# An antibody Fv against a HicB-like antitoxin

## The starting design

We begin with an antibody Fv that sits across a strand and a helix of its target, a HicB-like antitoxin domain-containing protein from a toxin-antitoxin system.

Target sequence: MKKYLVIFEHTSTGYSAYAPDLPGLAAFGETRAEVEQNAREGIAFHIEGLLLEGLPIPEPSTESATLEVAVA

Starting design: VH: EVQLVQSGAEVKKPGESLKISCKGSGYTFTSYLIGWVRQMPGKGLEWMGYIKTSIRFIRYSEKFKVQVTISADKSISTAYLQWSSLKASDTAMYYCARIPRDEFRIRPADVWGQGTLVTVSS VL: DIVMTQTPLSLSVTPGQPASISCRSSQSVLTKRGNNFLHWYLQKPGQSPQLLIYEASNRASGVPDRFSGSGSGTDFTLKISRVEAEDVGVYYCMQNLEFPYTFGQGTKVEIK

The predicted pose of the binder on its target:
Amino acid sequence: MKKYLVIFEHTSTGYSAYAPDLPGLAAFGETRAEVEQNAREGIAFHIEGLLLEGLPIPEPSTESATLEVAVA
Amino acid sequence: EVQLVQSGAEVKKPGESLKISCKGSGYTFTSYLIGWVRQMPGKGLEWMGYIKTSIRFIRYSEKFKVQVTISADKSISTAYLQWSSLKASDTAMYYCARIPRDEFRIRPADVWGQGTLVTVSS
Amino acid sequence: DIVMTQTPLSLSVTPGQPASISCRSSQSVLTKRGNNFLHWYLQKPGQSPQLLIYEASNRASGVPDRFSGSGSGTDFTLKISRVEAEDVGVYYCMQNLEFPYTFGQGTKVEIK
Repeated sequence: MKKYLVIFEHTSTGYSAYAPDLPGLAAFGETRAEVEQNAREGIAFHIEGLLLEGLPIPEPSTESATLEVAVA
Repeated sequence: EVQLVQSGAEVKKPGESLKISCKGSGYTFTSYLIGWVRQMPGKGLEWMGYIKTSIRFIRYSEKFKVQVTISADKSISTAYLQWSSLKASDTAMYYCARIPRDEFRIRPADVWGQGTLVTVSS
Repeated sequence: DIVMTQTPLSLSVTPGQPASISCRSSQSVLTKRGNNFLHWYLQKPGQSPQLLIYEASNRASGVPDRFSGSGSGTDFTLKISRVEAEDVGVYYCMQNLEFPYTFGQGTKVEIK
């Protein structure tokens, strides 16, 4: 089991999601819960496809942080 | 009979938005991917991306990922390709195609829509 | 991206004569399981593409015996044993091993 960072963004119709370590993939949903589930299932689907194609599985390497900064 | 029926030809001006459709029938829509292929006038075929229709999960070709949005509405067995702001270089024929995929292998697209001609001119 | 290169790009054939189209990929499209993820499509004039050959050598349903495919790895050939008038159009090879799936430039086949 691998852990990929997923970035969620609000859109005009709900939410979108992507994973920096899996370029070109996108998921959408009307709610945060829906887009997260779609991302989970879609990433699993993508990884299964790489295995079927005999291609390397990208290693998760991206981290995120929320930085608190002082502004004047 | 398995069919993909696309929306009709479009004539647009630069800067306008557009959403074209691809309706599947004769099979279980959510069991297949739908991909989109561009053919510029007098040119060959280019895969733009595909969507896993059971969920809203898309894979874009790098060339197209900021150019278009691929989506689907599984309740009406329809996939979409859309532009927020068309350019003259978007003038092309656009095909949708059904991509079979099972747990054991990936298969080539087997059923194609009839194509939608998009013309963008001032 | 895997680049698919077809030769020739244009072919003029007398009816009843054979035709041969070559496709070369920039890297192998052979899987660990021994399958070649290389396919051939025909786009007849004014029509959408149709699948002819899948996995290098298997004819799609309804495709006549005169069409055959061969090759492995990076070099592939589509042959038409006796060209008929209905065979005119543009032939494309395509790989689907690695996304984006890519087509060759196409080979236009004409009669005479």

Every structure here is computed, and every verdict on binding is a prediction from a modelled interface, with nothing measured. Antibody residues carry H: or L: for heavy or light, numbered sequentially along each chain; target residues have no prefix.

Along the strand, H:Arg56, H:Ile58 and H:Tyr60 form backbone hydrogen bonds with Phe28, Ala26 and the adjoining Gly24. H:Phe57 lies between strand and helix, while H:Leu33, H:Lys52 and H:Arg101 gather around the helix's Phe45. The light chain meets the helix's end, at Glu53 and Leu55. We compare each variant with the parent, meaning the best design so far.

## Around Phe45 and the end of the helix

If you make H:Leu33Tyr, H:Arg59Tyr and L:Thr31Ile together, predicted binding goes down. In the parent, H:Leu33 rests on Phe45, H:Arg59 lies against Leu25 and His46, and L:Thr31 has no consistent partner. The variant cannot be placed reliably, and we cannot blame any one mutation.

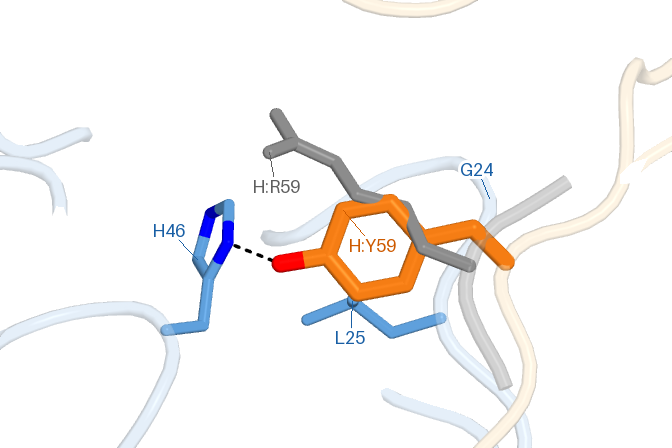
H:Arg59Tyr is shown with the old side chain gray, the new one orange, and the target's Gly24, Leu25 and His46 blue. Only one of the repeated predictions is pictured each time, with dashes for its possible hydrogen bonds; the description keeps to bonds found in a majority of the models.

Predicted affinity after L:Thr31Tyr alone is greatly reduced, and the model finds no convincing pose. Since this CDR-L1 threonine has no stable contact to lose, the trouble may be a lack of room for the ring.

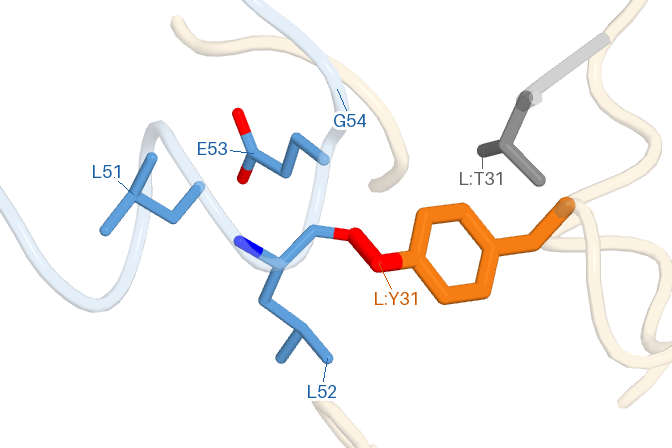
L:Thr31Tyr appears with target residues Leu51 through Gly54.

Where H:Arg105Phe is made, in CDR-H3, modelled affinity slips. The arginine only grazes Leu52 and the phenylalanine's placement is uncertain, so the contacts offer no explanation.

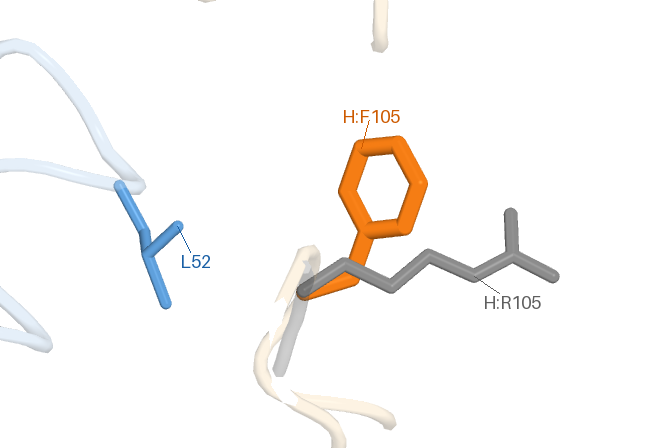
H:Arg105Phe is shown with the target's Leu52.

## The strand edge

If you make H:Ile58Leu, expected binding goes down. The isoleucine pairs its backbone with Ala26 and leans on Phe28. Beta-branched side chains favor extended backbones, which may matter here, though we have no trustworthy pose for the leucine. The starting design remains the parent.

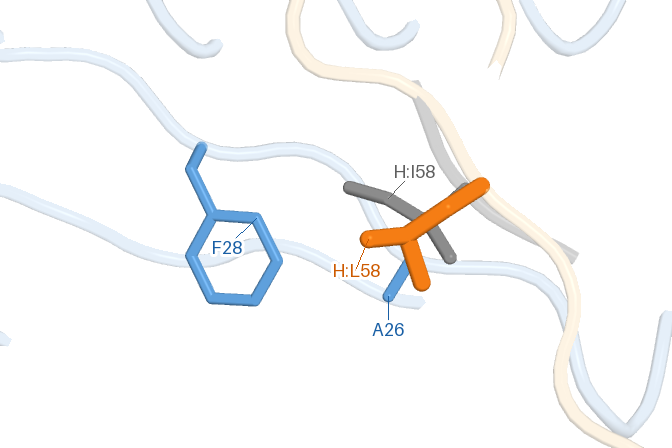
H:Ile58Leu appears with the target's Ala26 and Phe28.

## From Leu52 to the strand and back

Predicted affinity after H:Phe104Gly is improved, and this becomes the parent. The phenylalanine only brushes Leu52, and the glycine brushes Gly49 and Leu52. The gains lie elsewhere: L:Arg33 now rests on Leu52 and hydrogen-bonds to its backbone, and L:Phe37 meets Glu53. Removing the ring plausibly lets the light chain settle closer.

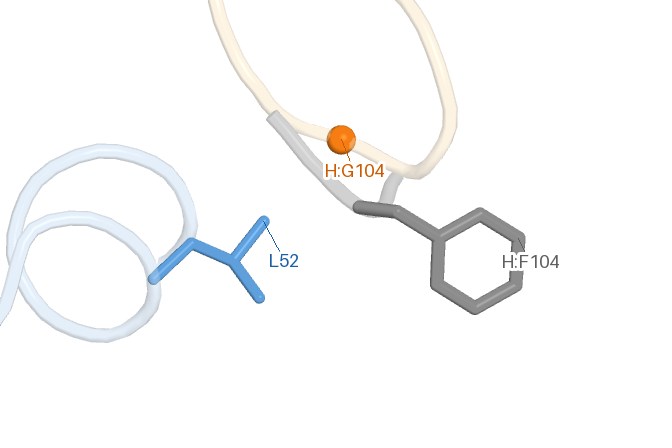
H:Phe104Gly is shown with the target's Leu52, the old binder laid onto the new pose.

Where H:Ile55Asn, H:Phe57Tyr and H:Arg59His are combined, computed affinity slips. In the parent, H:Ile55 touches Glu41, H:Phe57 nestles among Leu25, Gly42 and Ile43, and H:Arg59 covers Leu25 and His46. New polar groups at H:55 and H:57 may spoil this packing, but without a dependable pose the cause stays open.

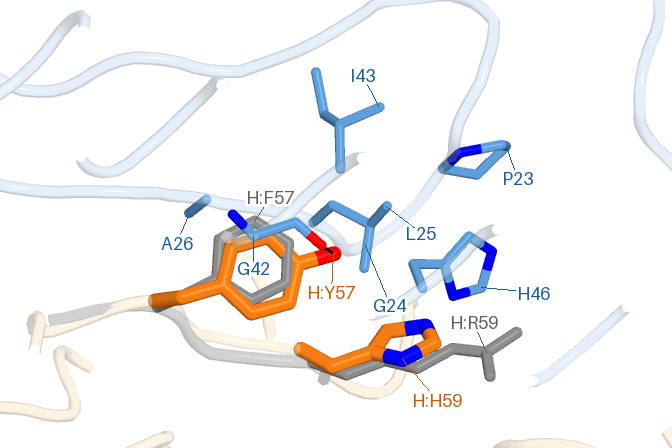
H:Phe57Tyr and H:Arg59His appear with target residues including Leu25, Gly42, Ile43 and His46.

If you make L:Thr31Ser, predicted binding goes up, and we carry it forward. Both side chains just reach Glu53, but now L:Lys32 lies against Gly54 and L:Leu97 against Glu53. Recalling the tyrosine, we can infer that a small residue here helps the loop fit.

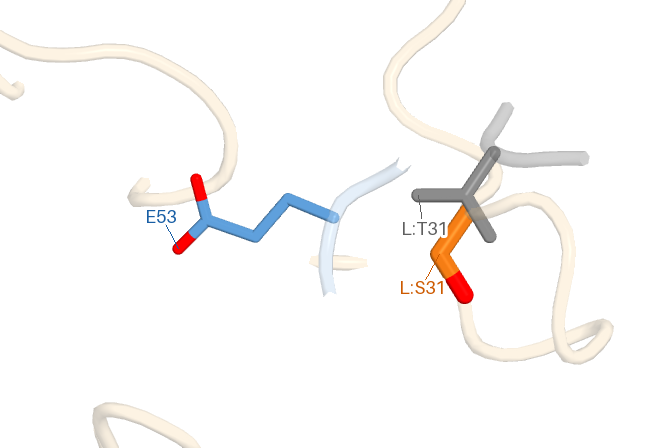
L:Thr31Ser is shown with the target's Glu53.

Modelled affinity after L:Arg33Tyr is essentially unchanged. In this parent the arginine only skims Leu52. The tyrosine makes fuller contact with it, to no evident benefit, so arginine stays.

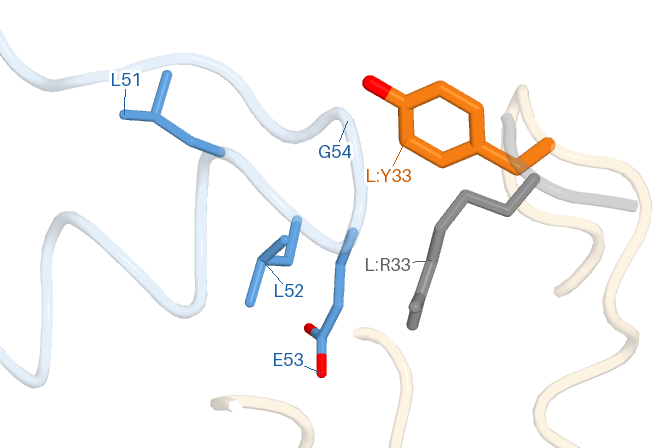
L:Arg33Tyr appears with target residues Leu51 through Gly54.

## The groove and the helix face

Where H:Phe57Thr is made, predicted affinity falls sharply. The ring spans Leu25 and Ala27 on the strand and Gly42 and Ile43 on the helix. Threonine retains Leu25 and Gly42 and hydrogen-bonds to the Asn38 backbone, while H:Arg59 bonds to the Pro23 backbone. Those polar gains apparently cannot replace a well-filled hydrophobic groove.

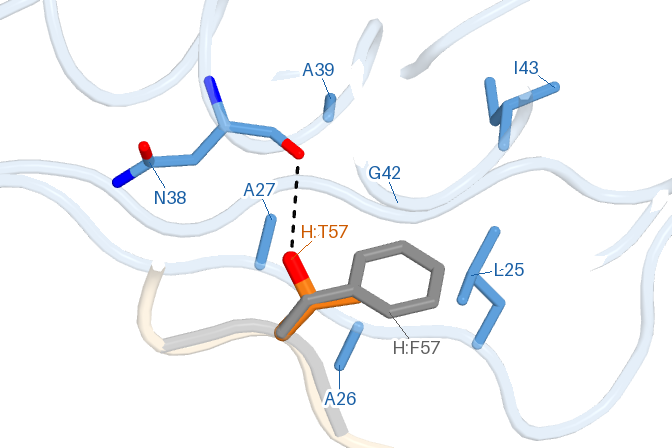
H:Phe57Thr is shown with target residues including Leu25, Ala27, Asn38, Gly42 and Ile43.

If you make H:Ile55Arg, H:Arg101Trp and L:Leu97Tyr, computed binding goes far down. In the parent, H:Ile55 sits on Asn38 and Glu41, H:Arg101 lies on Phe45 and forms a salt bridge with Glu48, and L:Leu97 meets Glu53. Larger side chains may crowd the helix, but no reliable pose emerges and their effects cannot be separated.

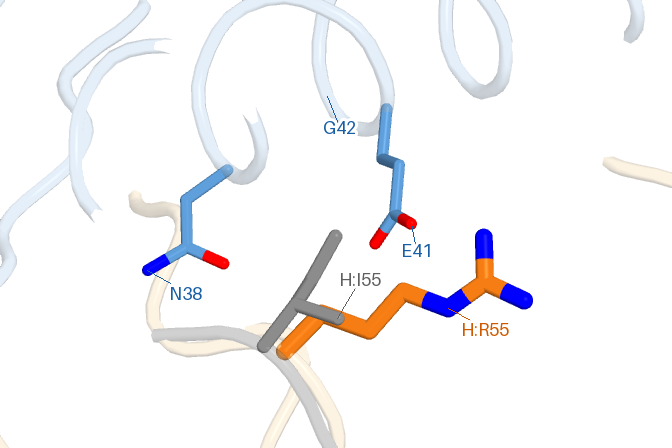
H:Ile55Arg appears with the target's Asn38, Glu41 and Gly42.

Predicted affinity after H:Arg101Glu is improved, giving us a new parent. Reversing the charge costs the Glu48 salt bridge, yet the contact with Phe45 survives. Meanwhile H:Arg105 forms a salt bridge with Glu53, and L:Leu97 loses its packing there. That rearrangement may be the benefit, although the local contacts alone don't explain it.

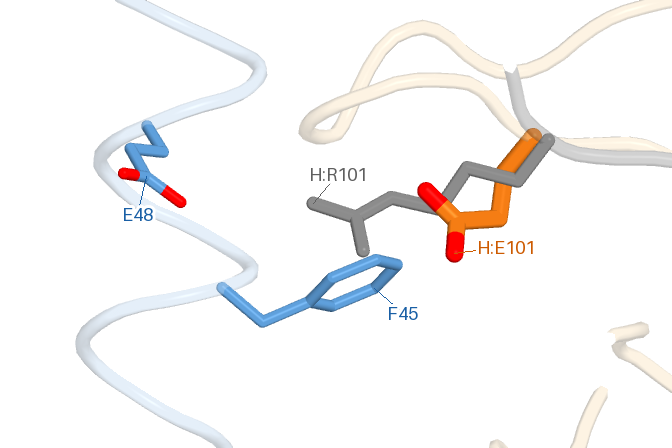
H:Arg101Glu is shown with the target's Phe45 and Glu48.

Where H:Phe57Ser is made, expected affinity slips. Packing against Leu25, Gly42 and Ile43 gives way to glancing contact with Ala26, Ala27, Asn38 and Gly42. H:Arg59 gains a hydrogen bond to His46, H:Tyr60 meets Ala26, and L:Arg33 pairs with Glu53, but again a small polar residue seems to leave the groove underfilled.

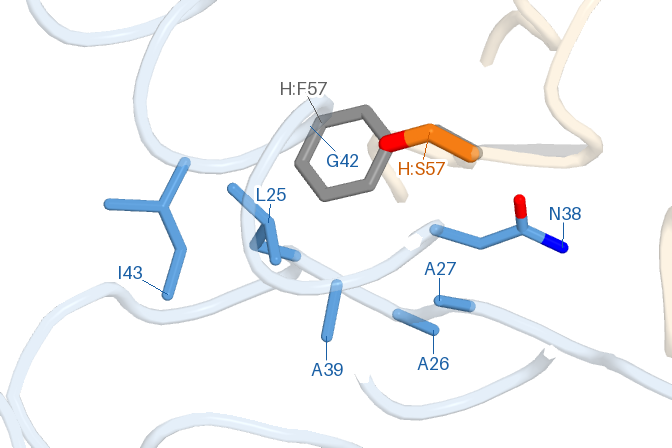
H:Phe57Ser appears with target residues including Leu25, Ala26, Ala27, Gly42 and Ile43.

If you make H:Ile55Ser, predicted binding drops steeply. The isoleucine presses against Asn38 and Glu41, its backbone hydrogen-bonded to Asn38; serine hardly reaches either. H:Phe57 also loses Ile43 and H:Ile58 its packing with Ala26, despite gains by H:Arg59 at His46 and H:Tyr60 at Ala26. The isoleucine's bulk probably helps seat its neighbors.

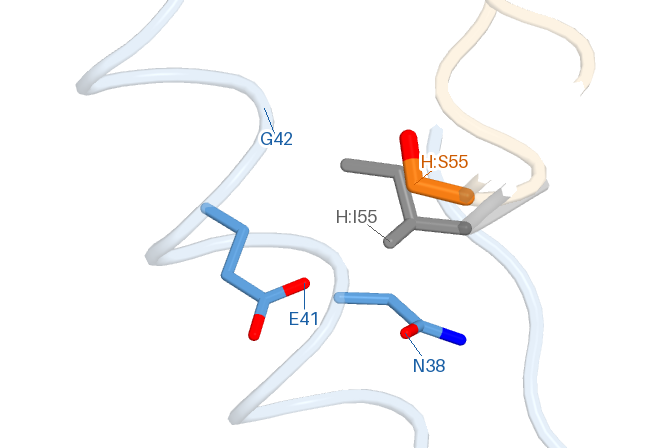
H:Ile55Ser is shown with the target's Asn38, Glu41 and Gly42.

## The two ends: Glu53 and Phe28

Computed affinity after L:Phe37Lys is improved, and the lysine joins the parent. Like the ring, it lies against Glu53, but it adds a salt bridge, as H:Arg105 gives up its own. L:Lys32 also gains a backbone hydrogen bond with Glu53, and H:Phe57 reaches Ala27. The benefit could come from the charge or from a better fit without the ring.

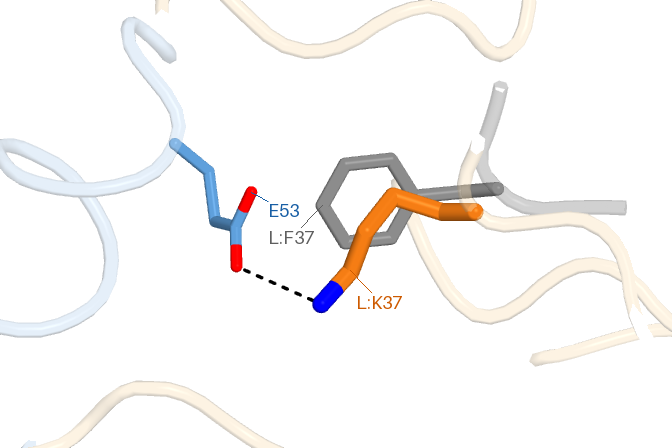
L:Phe37Lys appears with the target's Glu53.

Where H:Arg56Glu, H:Ile58Leu and H:Arg59Leu are made together, predicted affinity slips. The backbone pairing holds, and H:Leu58 keeps the isoleucine's contacts. However, H:Glu56 no longer packs against Phe28, H:Leu59 trades His46 for Gly24, and H:Phe57 loses Ala27. Poorer side-chain packing is a likely cause, though we cannot apportion it.

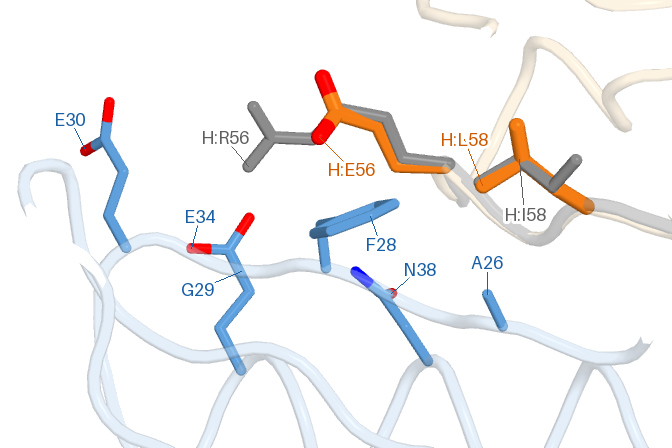
H:Ile58Leu and H:Arg56Glu are shown with target residues including Ala26, Phe28, Glu30 and Glu34.

If you make H:Glu103Asn, modelled binding stays about where it is. Either residue only skims Glu48, Gly49 and Leu52, which suggests this charge matters little. H:Arg105 picks up contact with Leu52, but the parent stands.

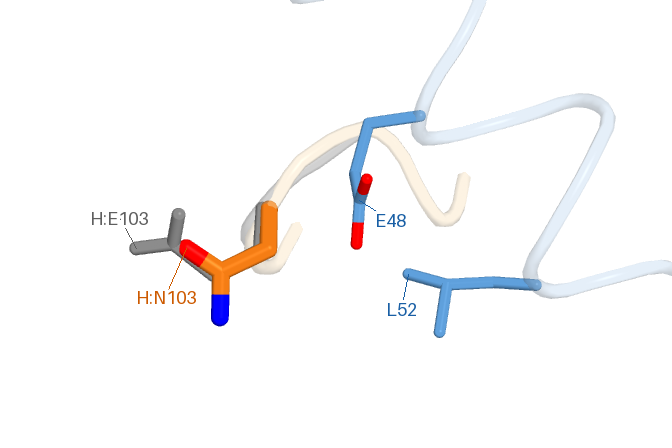
H:Glu103Asn appears with the target's Glu48 and Leu52.

Predicted affinity after H:Arg56Asn, H:Arg59Tyr and L:Lys37Leu is improved, and all three are kept. H:Asn56 preserves both the backbone bond and the packing with Phe28. H:Tyr59, earlier part of a losing combination, covers Gly24 as well as Leu25 and His46. L:Leu37 gives up the salt bridge and only grazes Glu53, but L:Ser31 now hydrogen-bonds to that glutamate and L:Arg33 pairs with its charge. H:Arg105 gains Leu52, while L:Glu98 loses Leu55. Broader strand coverage and new partners for Glu53 may both help; the credit belongs to the set.

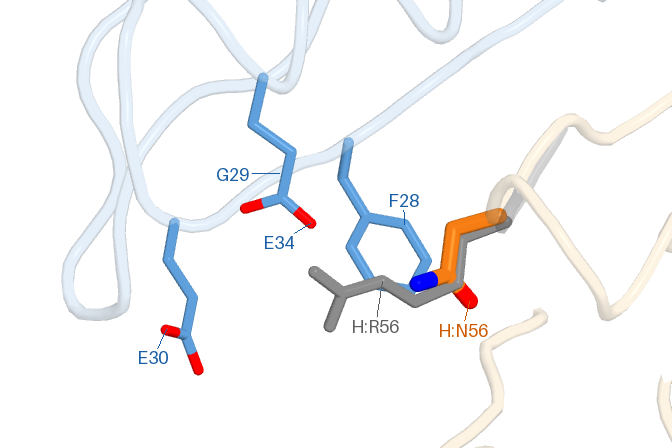
H:Arg56Asn is shown with the target's Phe28, Gly29, Glu30 and Glu34.

## The whole interface

That variant is the best overall, with a confidently modelled interface and far better predicted binding than the start. It carries H:Arg56Asn, H:Arg59Tyr, H:Arg101Glu, H:Phe104Gly, L:Thr31Ser and L:Phe37Leu.

Final design: VH: EVQLVQSGAEVKKPGESLKISCKGSGYTFTSYLIGWVRQMPGKGLEWMGYIKTSINFIYYSEKFKVQVTISADKSISTAYLQWSSLKASDTAMYYCARIPEDEGRIRPADVWGQGTLVTVSS VL: DIVMTQTPLSLSVTPGQPASISCRSSQSVLSKRGNNLLHWYLQKPGQSPQLLIYEASNRASGVPDRFSGSGSGTDFTLKISRVEAEDVGVYYCMQNLEFPYTFGQGTKVEIK

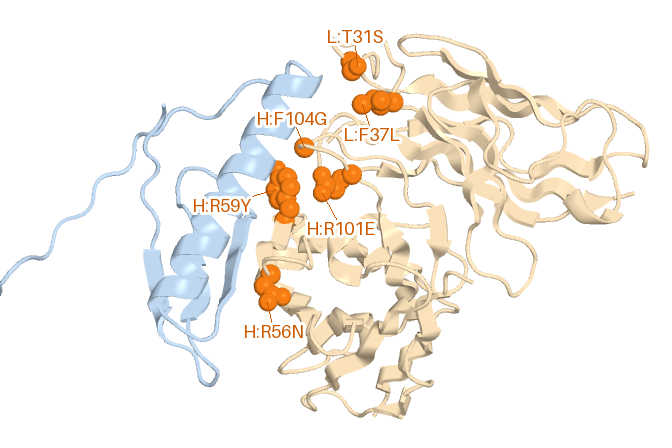
The final complex shows the target in pale blue, the binder in pale orange, and side chains that differ from the start as orange spheres.

So what does this target want? The predictions favor a backbone paired along Gly24 to Phe28, supported by hydrophobic side chains: phenylalanine in the groove at H:57, and isoleucines at H:55 and H:58. Asparagine at H:56 and tyrosine at H:59 suit the strand too, on the evidence of a combined change.

On the helix, they favor keeping Phe45 covered, here by H:Leu33, H:Lys52, H:Ile106 and H:Glu101, which fares better than arginine. At the helix's end, they favor small residues at H:104 and L:31, with polar or positive partners for Glu53, which several positions can supply.

They argue against small polar residues at H:55 or H:57, even when new hydrogen bonds appear, against leucine at H:58, and against aromatic bulk at L:31, H:104 or H:105.